# Fitting a helical minibinder to a tetratricopeptide repeat protein

A phenylalanine sits among other aromatic side chains on one helix of a tetratricopeptide repeat protein from Parasutterella excrementihominis. That protein is the target here, and its prospective partner is an acidic minibinder of 68 residues with two helices.

Target sequence: MAAIEMHKAKNFGRAAELAQKACDLNYAQGCFYLGFNNQNGSKYSQCNAFYKKACDLNLGVGCLALANNVRLGIGVNPSLQAAMPFYQKACELGEPLGCSHVKNPGFEGHMGHLSGGKSEIFKH

Starting binder: DDEDEEFTEDEIAEFFEAIRRALWRFWNKLDYIYDNDDDDDDDFEEEIEDIISEAEDDIDEAIDRLLD

Predicted structure:
């Protein structure tokens, strides 16, 4: 009965519970999902912590996620220099986009995006 | 329907691989938008919101497959 009427909000909640359990057991993919889930909720400092844990557990896409947020100033002060070690690790872990950013780091975000306004994250 | 049951290793792996793929697409598009955004592009935020919505849809689909 309840399963037929399950809502999308229930789906996301159950996935977050699964991901939290997985991350607590050091399954890096769970930490990675929690990073994304917090990013969509505009909890950017929390998302970076989860991406950092995924990266520390040697998940290359976690390293890539953290590097991108550091480069763009999402939840932290933007810094290409600080992002480069994470891009390098992502590359070594088999993420081609990490390798691409090592060769061509891309653009650094604006400090104005760190003013705390949610609508300002990707705009000046 | 199976919210109290344990998932198999294969089901968990497939779910997180789908999540990984969705977020990989999201960041690839995000990098493209940010790298190709000029200083005055007014549609920058709308493009970001669109790719976030796309990633959310992909993830909801992965959740639906897991919870089958």
């Amino acid at each position: 009965m309840a399963a037929i009427e399950m809502h999308k909000a229930k789906n996301f909640g159950r996935a977050a519970e699964l991901a939290q359990k997985a991350c607590d057991l050091n399954y890096a993919q769970g930490c990675f999902y929690l990073g994304f889930n917090n990013q969509n909720g505009s909890k950017y400092s929390q998302c970076n912590a989860f991406y950092k844990k995924a990266c520390d557990l040697n998940l290359g896409v976690g390293c890539l996620a953290l590097a991108n947020n550091v480069r763009l100033g999402i939840g932290v002060n933007p810094s290409l220099q600080a992002a480069m070690p994470f891009y390098q690790k992502a590359c070594e872990l088999g993420e081609p986009l990490g390798c691409s950013h090592v060769k061509n780091p891309g653009f650094e975000g604006h400090m104005g995006h760190l003013s705390g306004g949610k609508s300002e994250i990707f705009k000046h | 329907d199976d919210e109290d049951e344990e998932f198999t290793e294969d089901e968990i792996a497939e779910f997180f691989e789908a999540i990984r793929r969705a977020l990989w697409r999201f960041w690839n598009k995000l990098d493209y938008i940010y790298d190709n955004d000029d200083d005055d592009d007014d549609d920058f935020e709308e493009e970001i919101e669109d790719i976030i919505s796309e990633a959310e849809d992909d993830i909801d689909e992965a959740i639906d497959r897991l919870l089958d």

Every structure and outcome here comes from comparing computed models, not from measurement. Each mutant is made from the best design so far, called the incumbent, and judged against it.

## N28Q

Binder Asn28, in helix 1, gains a methylene. Its partners are unknown, since the starting design cannot be placed reliably on the target. Set against the incumbent, N28Q is predicted to roughly match it and is not kept. The placement of Gln28 is equally uncertain.

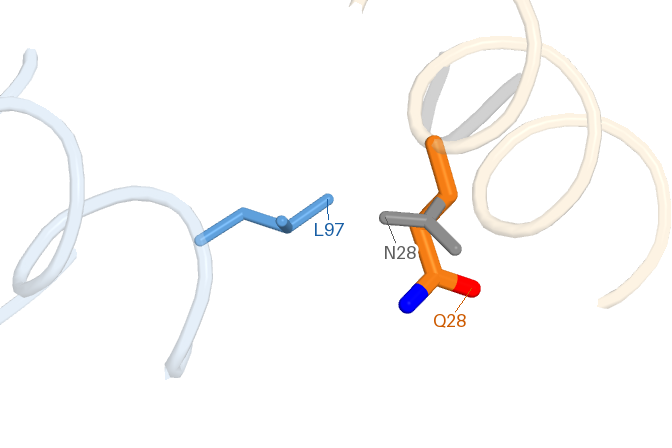
The N28Q change is shown with target Leu97, with the old side chain gray, the new one orange and the target blue. Only one of the repeated predictions is pictured each time, with dashes for its possible hydrogen bonds; some don't hold up in repeat predictions, and the text doesn't count them.

## F15L, L30F and A55N

Binder helix 1 loses a ring at Phe15 and gains one at Leu30, while Ala55 in helix 2 turns polar. None has assignable contacts. The trio weakens predicted binding and is discarded. No dependable complex emerges to explain why.

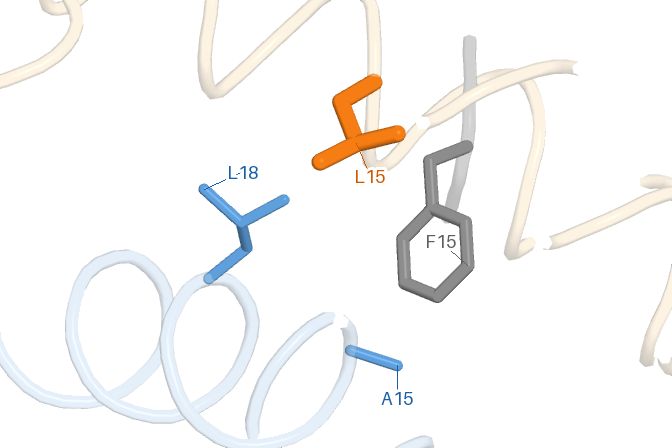
F15L is shown with target Ala15 and Leu18.

## D1S, F16K and D39G

Two binder loop aspartates lose their charge, and Phe16 in helix 1 becomes lysine, all without known partners. The predicted consequence is weakened binding, so the incumbent stays. The mutant also lacks a settled position. Losing the hydrophobic ring may matter, but these changes cannot be separated.

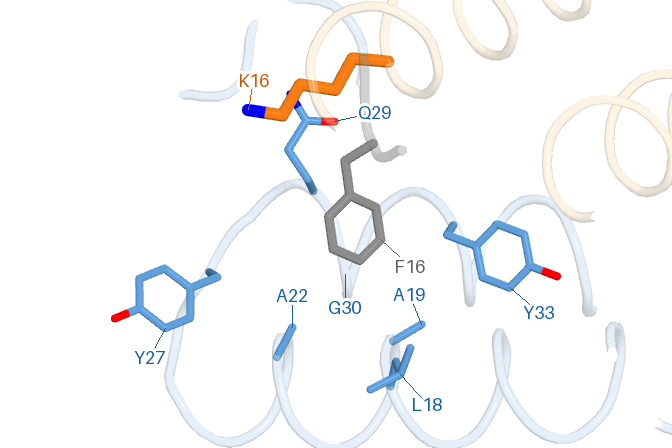
F16K is shown with target residues including Leu18, Ala22, Gln29 and Tyr33.

## D60E

Binder Asp60, in helix 2 and without established contacts, becomes a longer acid. It would seem that D60E leaves predicted affinity about where it was, and it is set aside. The docking remains unresolved.

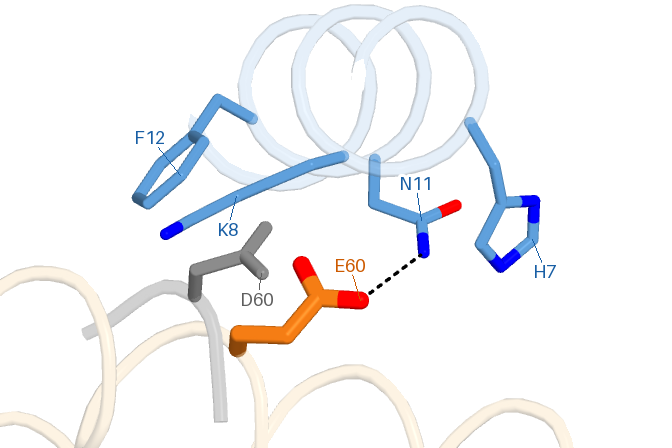
D60E is shown with target His7, Lys8, Asn11 and Phe12.

## D39E

Binder loop residue Asp39, whose partners are also unknown, undergoes the same lengthening. Within the binder, D39E does not appreciably alter predicted affinity and is not adopted. No contacts can be assigned, though preserving a loop's charge plausibly disturbs little.

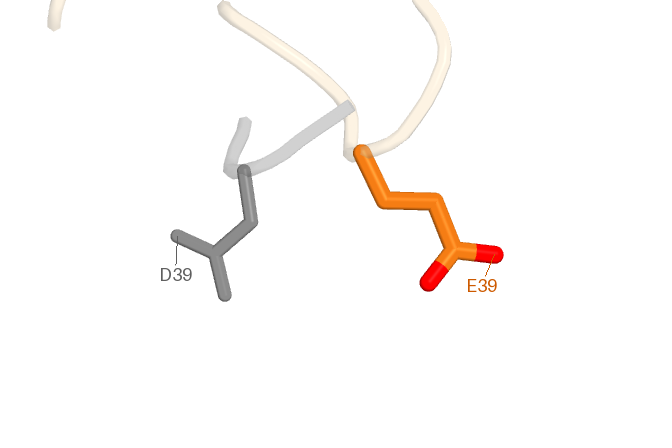
D39E is shown with no target residue near enough to draw.

## F16H

Binder Phe16, its neighbors undetermined, becomes histidine. Put simply, F16H is expected to make the binder stick less tightly, so phenylalanine stays. There is no trustworthy interface to inspect, but this result and the earlier lysine mutant suggest that the position prefers a hydrophobic side chain.

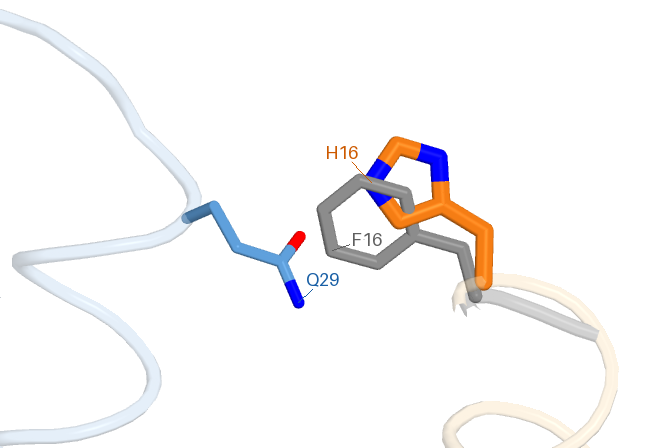
F16H is shown with target Gln29, the old binder laid onto the new pose.

## I63V

Binder Ile63, in helix 2 with no definable partners, loses one carbon. Against the incumbent, I63V is computed to stand about level and is not retained. The orientation stays uncertain, and valine may simply preserve enough branched hydrocarbon.

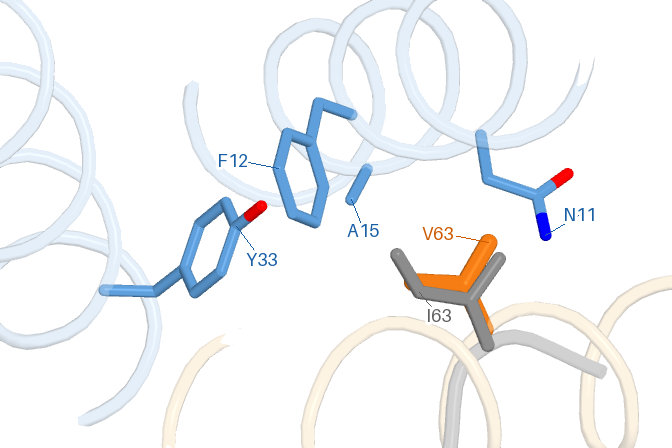
I63V is shown with target Asn11, Phe12, Ala15 and Tyr33.

## I19T

Binder Ile19, in helix 1 and likewise unplaced, becomes a smaller, polar threonine. I19T has little effect on predicted binding, and isoleucine remains. A tie between two poorly located designs says little about what this position needs in a formed interface.

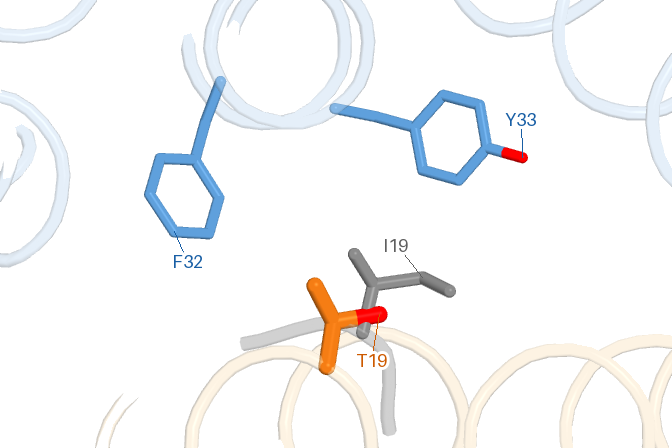
I19T is shown with target Phe32 and Tyr33.

## R20E, W24R and L67F

In binder helix 1, Arg20 reverses charge and Trp24 becomes arginine, while Leu67 in helix 2 becomes aromatic. None has reliable contacts beforehand. The predicted consequence is strengthened binding, and this mutant becomes the incumbent.

An interface can now be read. Binder Arg24 rests on target Val61 and forms a salt bridge with target Glu95. Binder Phe67 lies against target Asn11, Arg14 and Ala15, while binder Glu20 only grazes target Gln29 and Leu59. A charge pair on one helix and a ring on the other may fix the orientation, although no single change can claim the gain.

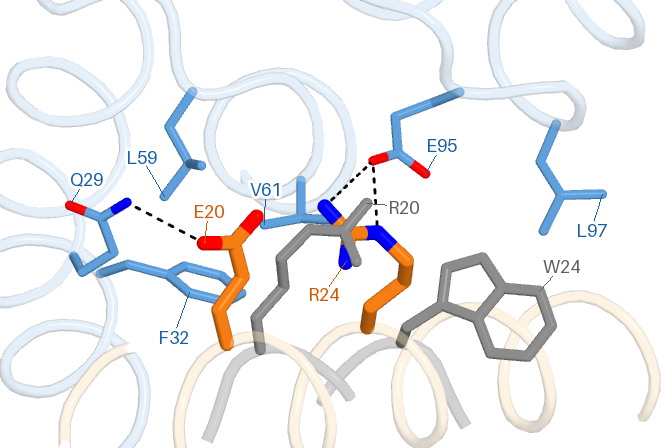
R20E and W24R are shown with target residues including Gln29, Leu59, Val61 and Glu95.

## D37T

Binder Asp37, a loop residue with no persistent target contact, becomes threonine. It would seem that D37T leaves modelled affinity essentially unchanged, and aspartate stays. Thr37 merely brushes target His110, probably too lightly to matter.

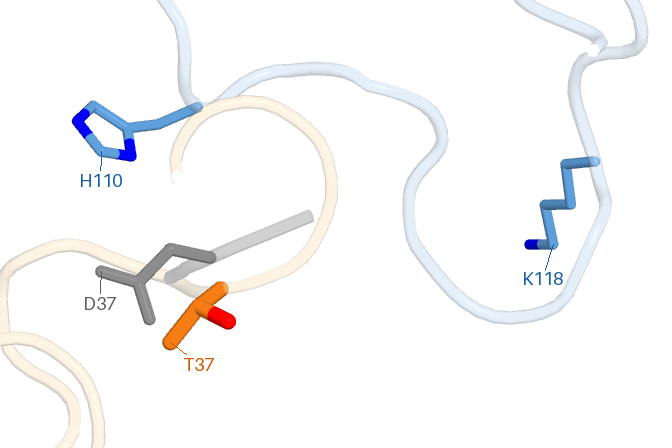
D37T is shown with target His110 and Lys118.

## N28W, D38T and L66V

Binder Asn28 lightly touches target Leu97, binder Leu66 in helix 2 skims target Leu18, and the binder's loop Asp38 has no consistent partner. Changing them to tryptophan, valine and threonine, respectively, scarcely alters predicted affinity, and the incumbent stands.

Trp28 now presses against target Leu97, while Thr38 and Val66 make no lasting contact. Elsewhere, binder Phe26 loses its packing with target Phe36, as does binder Ile59 with target Tyr33. Gains and losses may cancel.

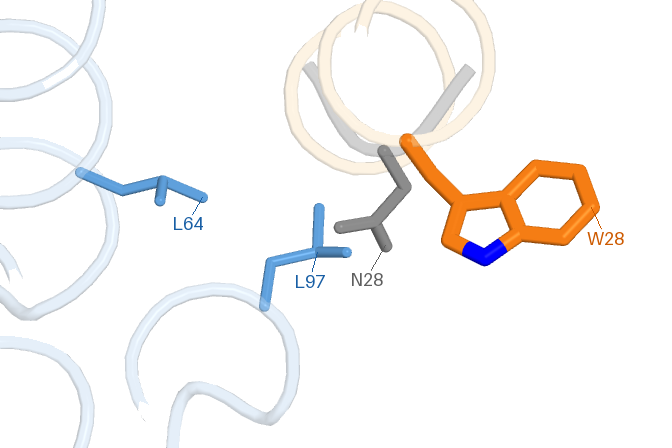
N28W is shown with target Leu64 and Leu97.

## W27F

Binder Trp27, in helix 1, lies against target Gln39, Tyr51 and Ala65 and is changed to phenylalanine. Put simply, W27F is predicted to make the binder stick more tightly, and it is carried forward.

Phe27 keeps target Ala65 and exchanges the other two partners for target Phe32. The smaller ring, lacking the polar indole nitrogen, probably fits this hydrophobic patch more comfortably.

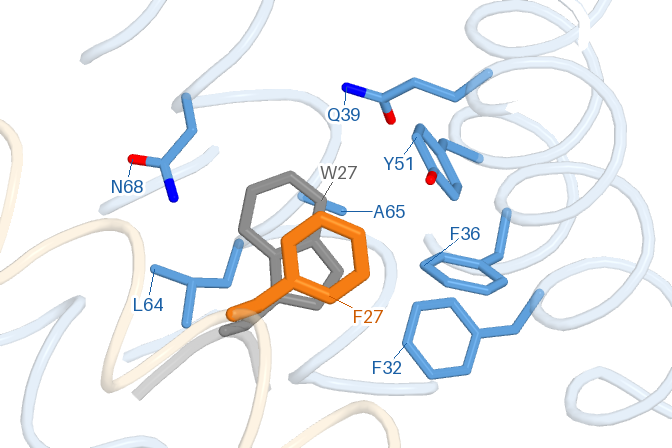
W27F is shown with target residues including Phe32, Gln39, Tyr51 and Ala65.

## E20A

Binder Glu20, which by now leans on target Gln29 and hydrogen-bonds to it, is cut back to alanine. Set against the incumbent, E20A is predicted to underperform and is dropped.

Ala20 hardly reaches target Phe32, and the binder shifts. Its Glu56 and Ile59 meet target Phe12, and its Asp57 pairs with target Lys8, but its Phe67 leaves target Asn11 and Ala15. The new contacts apparently fail to repay the lost hydrogen bond and ring packing.

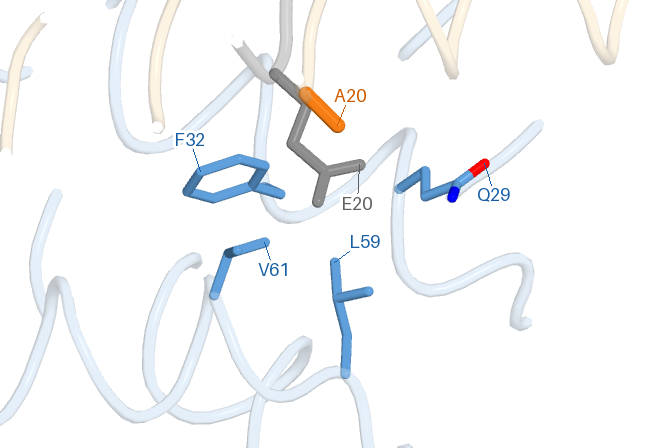
E20A is shown with target Gln29, Phe32, Leu59 and Val61.

## L23A

Binder Leu23, in helix 1, contacts the target's aromatic cluster of Phe32, Tyr33 and Phe36 and is shortened to alanine. L23A greatly improves predicted binding, and the mutant becomes the incumbent.

Ala23 still touches both target phenylalanines, and the binder repositions. Its Phe15 and Phe16 move from target Leu18 to target Tyr33, and its Ile19 gains target Phe32, although its Glu20 loses the hydrogen bond to target Gln29. Leucine probably props the helix away from the cluster, whereas a methyl group lets the neighbors settle onto it.

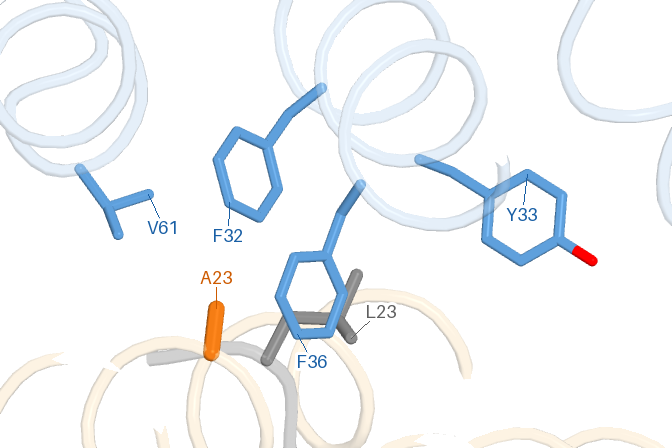
L23A is shown with target Phe32, Tyr33, Phe36 and Val61.

## R24K

Binder Arg24, which lies against target Glu95 and forms a salt bridge with it, becomes lysine. The predicted consequence is severely weakened binding, so arginine is retained.

Lys24 keeps the salt bridge but rests on target Val61. Binder Phe27 trades target Phe36 and Leu64 for target Asn68, binder Phe16 loses target Ala22, and binder Glu20 gains target Phe32. Charge alone appears insufficient. The flat guanidinium group, with its several hydrogen-bond donors, may hold the helix where its rings pack best.

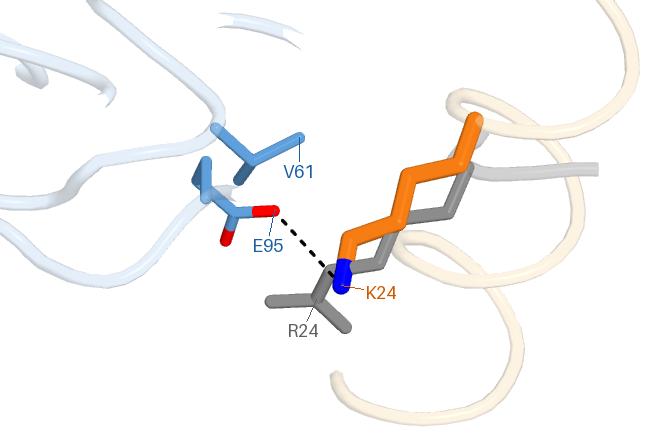
R24K is shown with target Val61 and Glu95.

## A13Q, Y34R and I59V

In binder helix 1, Ala13 has no regular target partner and Tyr34 lies on target Leu72 and Phe107. Binder Ile59, in helix 2, meets target Phe36. It would seem that changing them to glutamine, arginine and valine leaves predicted affinity lower, and the mutant is rejected.

Gln13 remains unengaged and Val59 keeps target Phe36, but Arg34 makes only glancing contact with target Arg71, Leu72 and His101. Binder Ile48 also loses target Phe122. Trading aromatic packing for a positive charge near target Arg71 is a plausible cause, though no mutant isolates it.

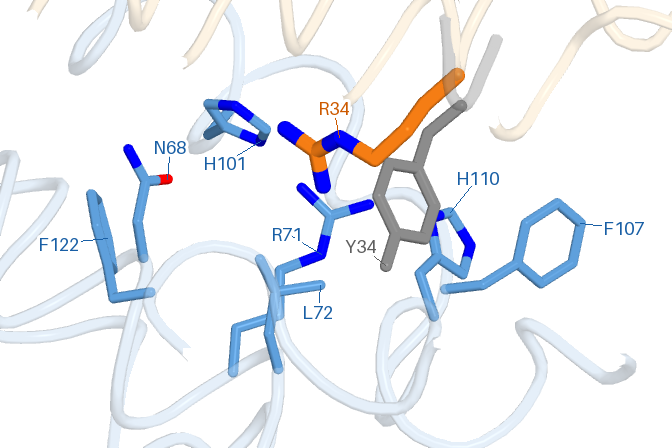
Y34R is shown with target residues including Arg71, Leu72, His101 and Phe107.

## What the target asks of a binder

The best design carries R20E, L23A, W24R, W27F and L67F. It is predicted to bind far better than the start, with a confidently modelled interface.

Final binder: DDEDEEFTEDEIAEFFEAIERAARRFFNKLDYIYDNDDDDDDDFEEEIEDIISEAEDDIDEAIDRLFD

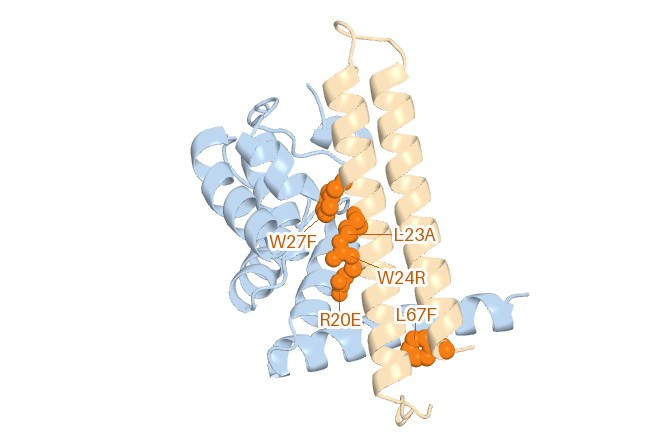
The whole final complex shows the target in pale blue, the binder in pale orange and side chains that differ from the start as orange spheres.

The predictions favor a hydrophobic face on binder helix 1, fitted to target Phe32, Tyr33 and Phe36. On that face they prefer a small alanine at 23, phenylalanine over tryptophan at 27, and a nonpolar ring at 16, with binder Phe15, Ile19 and Phe26 completing the patch. From helix 2, Ala55 and Ile59 cover target Phe36, and Ile63 and Phe67 meet target Asn11 and Ala15. Binder Leu30, Phe44, Ile48 and Ile52 gather around target Phe122, while binder Tyr34 rests on target Leu72 and Phe107.

Among polar contacts, the best supported is binder Arg24 with target Glu95. Binder Glu5, Asp31 and Glu56 pair with target Arg14, Arg71 and Lys118, respectively, but no mutant tests them. Glutamate outranks alanine at binder position 20, although that comparison precedes the shift caused by L23A.

In the binder, the predictions argue against extra bulk at 23 and 27, polar replacements at 16, lysine for arginine at 24 and, more tentatively, a positive charge at 34.